The only aromatic side chain in this site was a histidine, set on a strand among aliphatic and polar neighbours. It belonged to an ACT domain-containing protein from Cyanophyceae, the target for an antibody Fv. All structures, and all verdicts on binding, were computed rather than measured.

Target: MRQLLIQVPRGQGSQVLALAKQHRGANLTQIEAKSPEDAVDLVIAHVPNRQVEGLLDALETLPDLRLL

Starting Fv: VH: QVQLVQSGAEVKKPGASVKLSCKASGYTFRYDFAHWVRQAPGQSLEWLGWILPYFDVAQYSQKFQDRVTITRDTSARTSYMELSSLRSGDTAVYFCARTRFDRDDKLDEYWGKGTLVTVSS VL: DIQMTQSPDSLAVSLGERATINCKSSQSLLQSDDGTNFLAWYQQKPGQPPKVLIYWGSTRFSGVPDRFSASGSGTDFTLTISSLQAADVAVYYCHQYFSYPWTFGQGTKVEIK

The two are predicted to dock like this:
């Protein structure tokens, strides 16, 4: 199990949640926040170790995503 | 090496508010969580909430949501916890902790020494 | 809220003997896909903050001695100290971080017999 903290531009958090669910993510949390630069969505996801690389590959299609 | 330094003991009357501080010194991870947990004398631990100090976003225990506010000063690496409308049942040691999981799923966790808050009439 | 119930409330064990602490959760803490449980074990000595021993159900925190081990899954969990030492006299708590609010067991006091 791995905890991921994911930052995306505001409005993209629900797409991250959907991808996390598809990769068997658990205890999912989405939060609207502000970084010093921009409005963002934060997603906290707990993902099985076997699923982490698959999820990160799927997330590569999202612009301006940051894994924290 | 991280050290969490908490503010000094407080004595309060019922109905007052208290604001406690927790300063991280040494190396800290920018995106770690700061937690607040209390322990009444002779009793178990009770989670109050956490903050992501960099983002200034918090999650609270529903039991305390109307009375607790967790804030931060990211330039000073300090988290604050304010509890309002104090009652004798709020007498406890209040701990802060900082946590993160690294890339290899290993936990980093640090605790402050706690701050005693006594609520008495 | 997920309630965490420990047994026994206190335990006296001779030096070098095995100490066993049980914890039950009111709901499953298991992520069934990889068998990981959202459960931790804490040690607390008088006048000190809690110290994490175990997380993810069975993973030892860095620097925790091998005599500490944890087992169980779903709703039933066990912390074992295989050979009790004087330094292990403390109160032990189980803790769930599966769902908010995060909760702790009532604690188990371990003493030398």
């Amino acid at each position: 199990m791995r905890q991921l903290l994911i930052q995306v531009p505001r409005g993209q958090g629900s797409q991250v949640l959907a991808l996390a669910k598809q990769h068997r993510g658990a205890n999912l949390t989405q939060i609207e926040a502000k970084s010093p630069e921009d409005a963002v969505d934060l997603v906290i996801a707990h993902v099985p170790n076997r699923q982490v690389e698959g999820l990160l590959d799927a997330l590569e299609t999202l612009p301006d995503l940051r894994l924290l | 090496q991280v050290q969490l330094v908490q503010s000094g003991a407080e004595v309060k009357k019922p109905g007052a508010s208290v604001k406690l501080s927790c300063k991280a010194s040494g190396y800290t991870f920018r995106y770690d969580f700061a937690h607040w947990v209390r322990q009444a004398p002779g009793q178990s631990l009770e989670w109050l909430g956490w903050i992501l100090p960099y983002f200034d976003v918090a999650q609270y225990s529903q039991k305390f949501q109307d009375r607790v506010t967790i804030t931060r000063d990211t330039s000073a690496r300090t988290s604050y916890m304010e509890l309002s409308s104090l009652r004798s049942g709020d007498t406890a040691v209040y701990f802060c902790a900082r946590t993160r999981f690294d890339r290899d799923d290993k936990l980093d966790e640090y605790w402050g020494k706690g701050t005693l808050v006594t609520v008495s009439s | 809220d997920i309630q965490m119930t420990q047994s026994p409330d206190s335990l006296a064990v001779s030096l070098g003997e095995r100490a066993t602490i049980n914890c039950k959760s009111s709901q499953s803490l298991l992520q069934s896909d990889d068998g990981t449980n959202f459960l931790a074990w804490y040690q607390q000595k008088p006048g000190q903050p809690p110290k994490v021993l175990i997380y993810w159900g069975s993973t030892r925190f860095s620097g925790v001695p091998d005599r500490f081990s944890a087992s169980g899954s779903g709703t039933d969990f066990t912390l074992t100290i295989s050979s009790l030492q004087a330094a292990d006299v403390a109160v032990y708590y189980c803790h769930q971080y599966f769902s908010y609010p995060w909760t702790f067991g009532q604690g188990t006091k371990v003493e030398i017999k």

Numbering runs sequentially along each chain, not by an antibody scheme. Initially, heavy-chain CDRs H1 and H2 covered target L5, I31, L42, I44 and L68, while the light chain met target M1, R24, N27 and the histidine, H46.

## Variant 1

Introducing D to G at heavy-chain position 105, with S to D at light-chain position 32 and W to Y at 102, greatly raised predicted binding. In L3, light-chain Y102 hydrogen-bonded to target N27, where tryptophan had made no lasting contact, and nearby Y100 gained a bond to target T29. The H3 glycine largely withdrew from target R2, and the L1 aspartate had no steady partner. The new bonds plausibly helped, but no substitution was isolated. All three were carried forward.

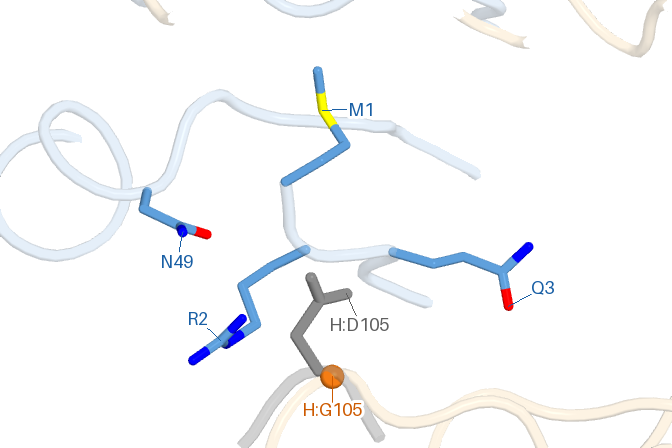
Heavy-chain D to G at 105 near target R2, with the old side chain gray, the new orange and target residues blue. Dashes in these pictures mark polar contacts in a single prediction; a bond that most other predictions lack is treated as absent in the text.

## Variant 2

Relative to the running best, F to Y at heavy-chain position 55, with F to S at light-chain position 38 and S to T at 99, strongly disfavored the modelled complex. The H2 tyrosine added a hydrogen bond to target Q7, but the L1 serine surrendered the ring's packing against target M1, A26 and H46, perhaps the greater cost. Light-chain 99 still only grazed target N27.

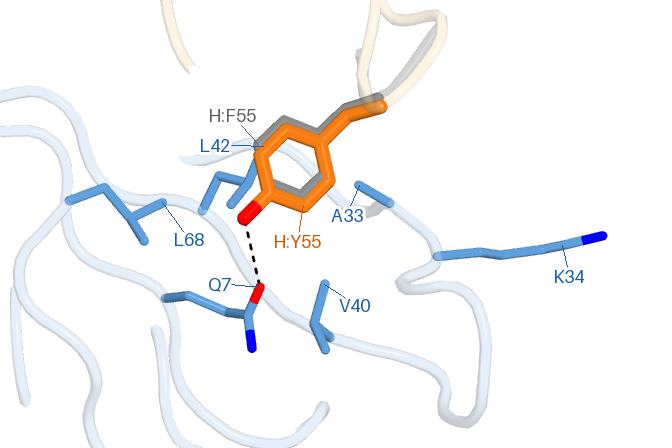
Heavy-chain F to Y at 55, beside target Q7 and L42.

## Variant 3

With Y to E at heavy-chain position 31, plus D to Y at light-chain position 33 and T to S at 36, predicted engagement was much reduced. No reliable placement emerged. Heavy-chain Y31 had hydrogen-bonded to target R66, and light-chain D33 had formed salt bridges with target R24 and R50; either loss could have mattered.

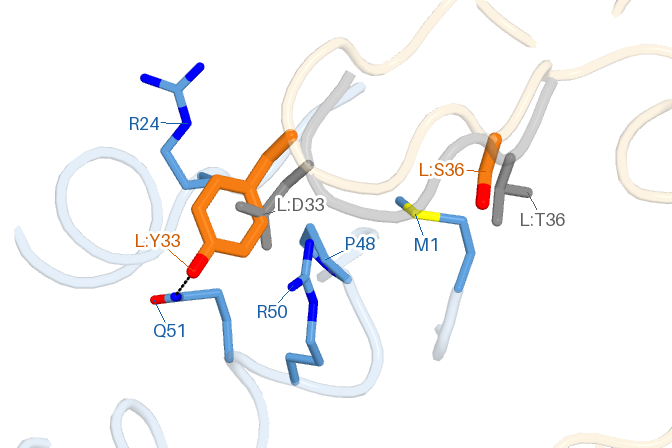
Light-chain D to Y at 33 and T to S at 36, near target M1, R24 and R50.

## Variant 4

Introducing F to L at heavy-chain position 33 and G to S at 105, with D to A at light-chain position 33, sharply lowered expected binding. The H1 leucine lost the ring's contact with target I44, and the H3 serine merely brushed the target. Alanine kept its packing and backbone bond but forfeited the salt bridges, so both sides of the interface probably suffered.

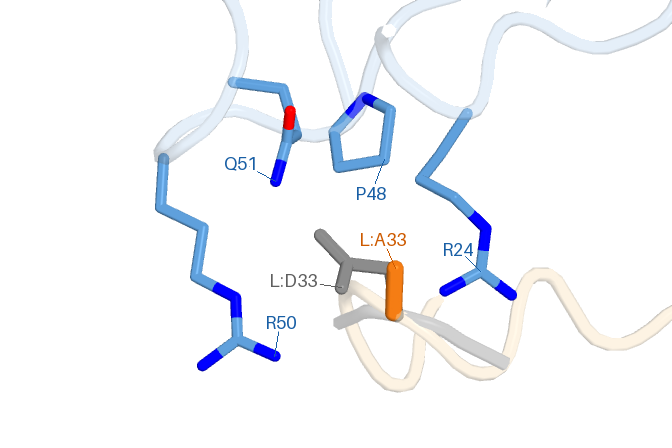
Light-chain D to A at 33, beside target R24 and R50.

## Variant 5

Heavy-chain W to R at position 50, F to Y at 55 and F to L at 101 were predicted to disfavor complex formation heavily. The resulting geometry was uncertain. The H2 tryptophan had rested on target I31 and I44, a greasy surface unlikely to suit arginine's charge.

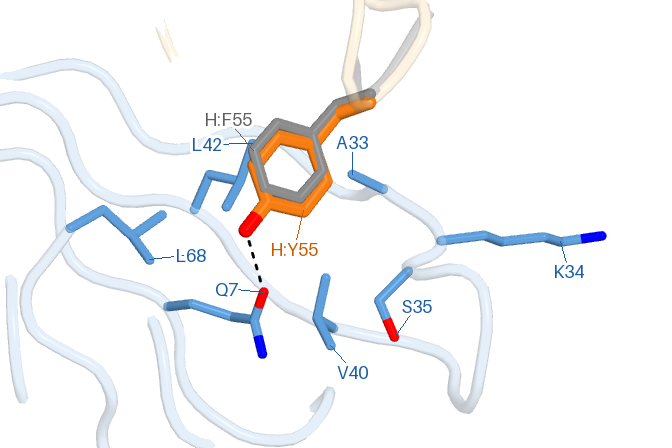
Heavy-chain F to Y at 55, near target Q7 and A33.

## Variant 6

After F to E at heavy-chain position 101 and G to R at 105, with Y to Q at light-chain position 97, computed engagement fell steeply. The glutamate bonded to the backbone of target Q3, but the new arginine lay against target R2, suggesting repulsion. The L3 glutamine preserved a backbone bond to target N27.

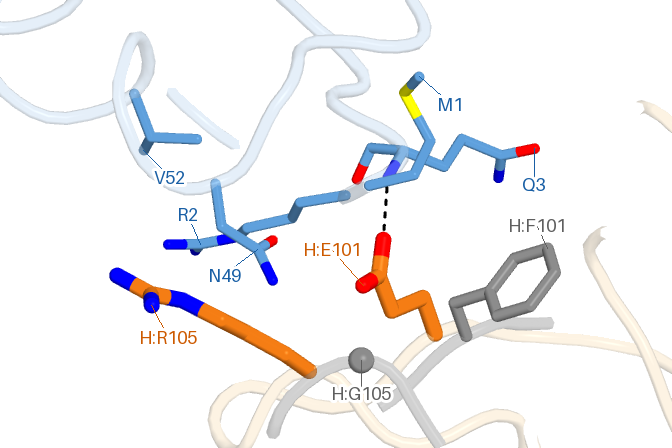
Heavy-chain F to E at 101 and G to R at 105, beside target R2 and Q3.

## Variant 7

Introducing F to Y at heavy-chain position 55, with L to F at light-chain position 30 and F to S at 38, greatly raised predicted binding. The tyrosine retained packing against target A33, L42 and L68 while hydrogen-bonding to Q7. Light-chain S38 now bonded to target H46, and light-chain W56, in L2, spread onto target R2 and Q3.

Variant 2 had shared two of these substitutions, so the difference lay in gaining light-chain F30, keeping S99, or both. F30 only skimmed target R24, but may have reshaped L1, where D32 took over contact with target P48. This variant became the running best.

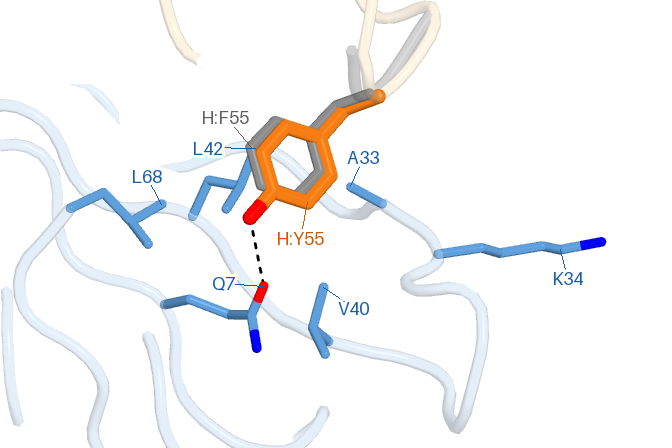
Heavy-chain F to Y at 55, among target Q7, L42 and L68.

## Variant 8

Against that new running best, heavy-chain Y to H at position 31, Y to K at 55 and F to P at 101 strongly disfavored the modelled complex. No dependable structure resulted. Both tyrosines had leaned on target L68, so lost aromatic packing was a likely factor, and proline may have distorted H3.

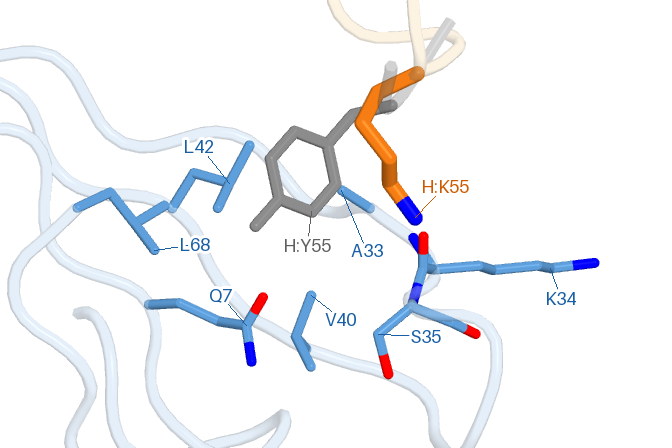
Heavy-chain Y to K at 55, overlaid on the earlier pose near target Q7 and L68.

## Variant 9

With light-chain N to Y at position 37, W to H at 56 and Y to D at 102, predicted engagement was far poorer. The Fv could not be placed with confidence. Histidine probably could not match tryptophan's coverage of target M1, R2, Q3 and H46, nor aspartate match tyrosine's reach to target N27.

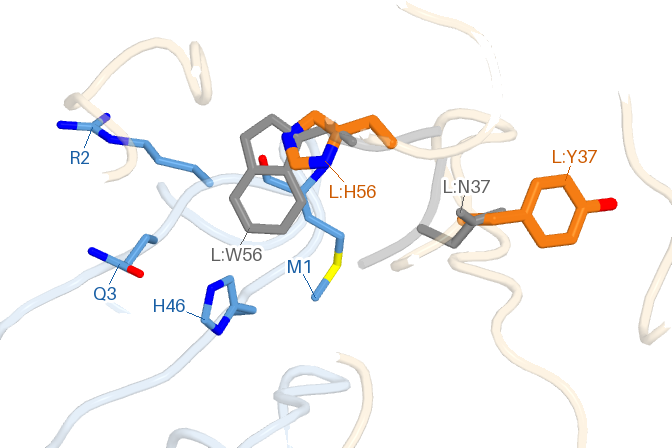
Light-chain W to H at 56 and N to Y at 37, near target M1 and H46.

## Variant 10

Introducing Y to V at heavy-chain position 55 and D to E at 108, with Y to R at light-chain position 100, greatly lowered expected binding. The new contacts were unresolved. The discarded tyrosines had combined packing with bonds to target Q7 and T29, making them likelier causes than heavy-chain 108, which had lacked steady contact.

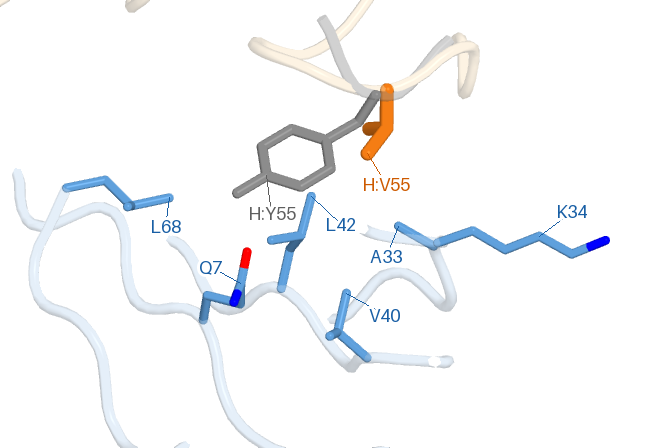
Heavy-chain Y to V at 55, overlaid on the earlier pose near target Q7 and L42.

## Variant 11

Y to H at heavy-chain position 54 and V to G at 57, with Y to F at light-chain position 102, were predicted to hinder complex formation severely. No trustworthy arrangement appeared. Glycine removed an H2 side chain that had covered target I31 and A33, and phenylalanine lacked the hydroxyl for target N27; both plausibly hurt.

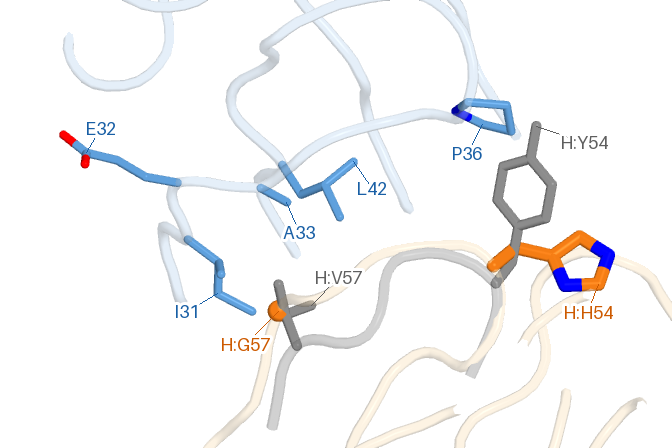
Heavy-chain V to G at 57 and Y to H at 54, near target I31, A33 and P36.

## Variant 12

After Y to K at heavy-chain position 55, with F to Y at light-chain position 30 and S to A at 38, computed engagement dropped sharply. The binding mode was unclear, but alanine could not supply serine's bond to target H46, and lysine seemed a poor partner for target L42 and L68.

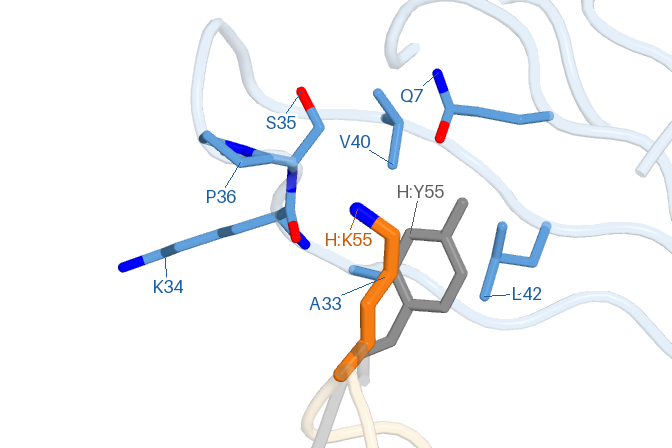
Heavy-chain Y to K at 55, overlaid on the earlier pose near target A33 and L42.

## Variant 13

Introducing Y to A at heavy-chain position 54, with S to N at light-chain position 38 and Y to E at 100, weakened predicted binding severely. No convincing complex formed in the model. Removing the rings that had lain against target P36, N27 and T29 was a likely cause, and asparagine may have crowded target H46.

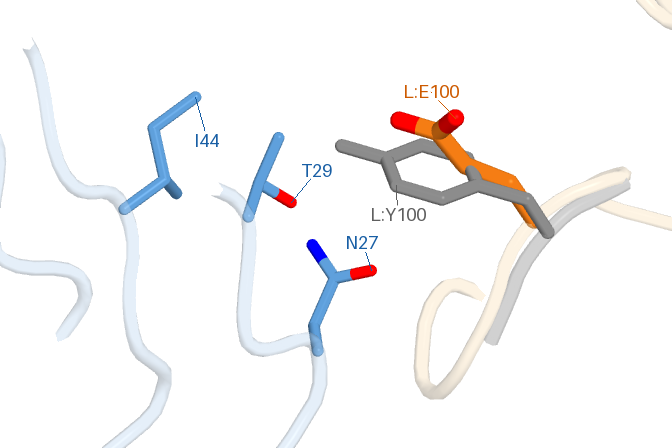
Light-chain Y to E at 100, overlaid on the earlier pose near target N27 and T29.

## Variant 14

Y to F at heavy-chain position 54, with D to I at light-chain position 32 and D to T at 34, strongly disfavored the modelled complex. Its orientation remained doubtful. Light-chain D32 had touched target M1 and P48, and light-chain D34 had bonded to target N49. Stripping their charges near the target's arginines may have been costly.

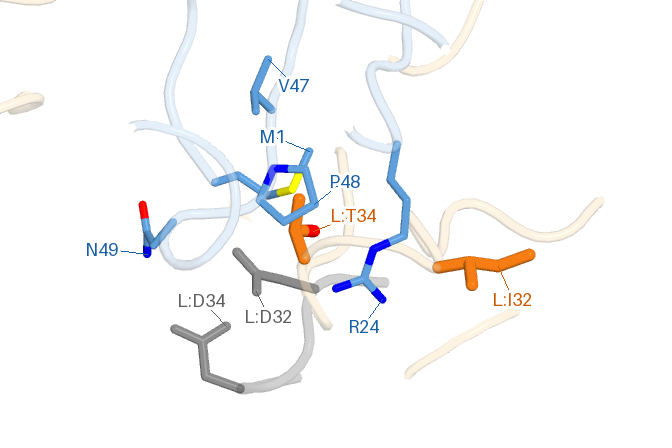
Light-chain D to I at 32 and D to T at 34, overlaid on the earlier pose near target P48 and N49.

## Variant 15

With Y to F at heavy-chain position 55, plus F to L at light-chain position 30 and D to E at 32, predicted engagement was much reduced. Phenylalanine still packed but lost the bond to target Q7, and glutamate left target M1 and P48. Light-chain S38, though unchanged, lost its bond to target H46, consistent with that bond depending on the surrounding loop.

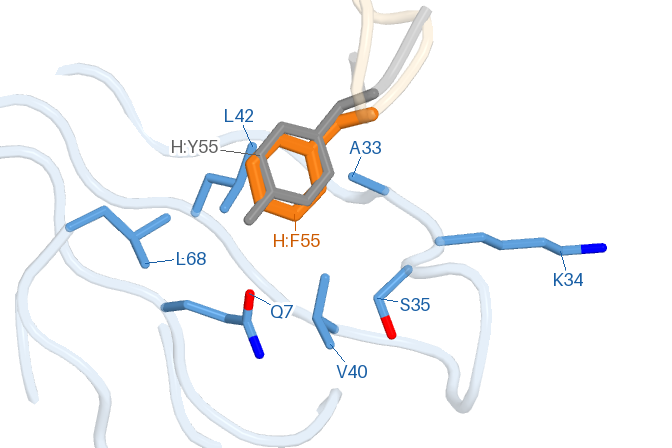
Heavy-chain Y to F at 55, beside target Q7 and V40.

## What the target wanted

Variant 7 was the best overall, with predicted binding far above that of the starting Fv.

Final Fv: VH: QVQLVQSGAEVKKPGASVKLSCKASGYTFRYDFAHWVRQAPGQSLEWLGWILPYYDVAQYSQKFQDRVTITRDTSARTSYMELSSLRSGDTAVYFCARTRFDRDGKLDEYWGKGTLVTVSS VL: DIQMTQSPDSLAVSLGERATINCKSSQSLFQDDDGTNSLAWYQQKPGQPPKVLIYWGSTRFSGVPDRFSASGSGTDFTLTISSLQAADVAVYYCHQYFSYPYTFGQGTKVEIK

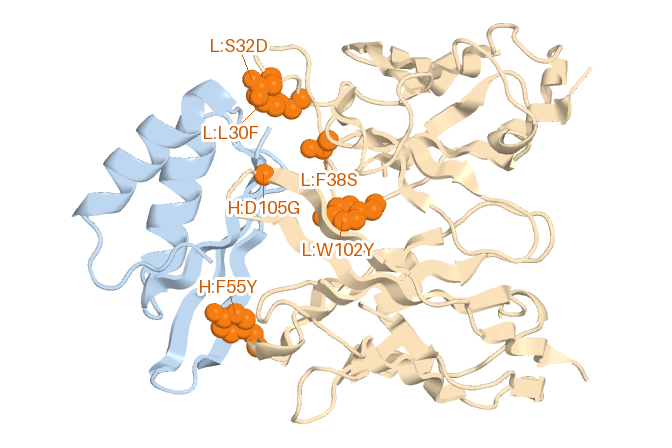
The final complex, with the target pale blue, the binder pale orange and side chains differing from the start as orange spheres.

Because substitutions came in groups, individual preferences remained inferences. On the heavy chain, the predictions favored aromatic and aliphatic cover for the target's hydrophobic strands, from F33, W50, L52 and V57, flanked by the rings of Y54 and F101. Tyrosines at 31 and 55 added hydrogen bonds to target R66 and Q7.

On the light chain, they favored a broad W56 over the target's N-terminus, tyrosines at 100 and 102 for target T29 and N27, and aspartates at 32 to 34. A small serine at 38 suited target H46, but only in the company of light-chain F30 and D32.

The predictions argued against putting charges on the hydrophobic patch, placing arginine beside target R2, shrinking the rings retained in the final interface, or removing the acidic side chains of L1.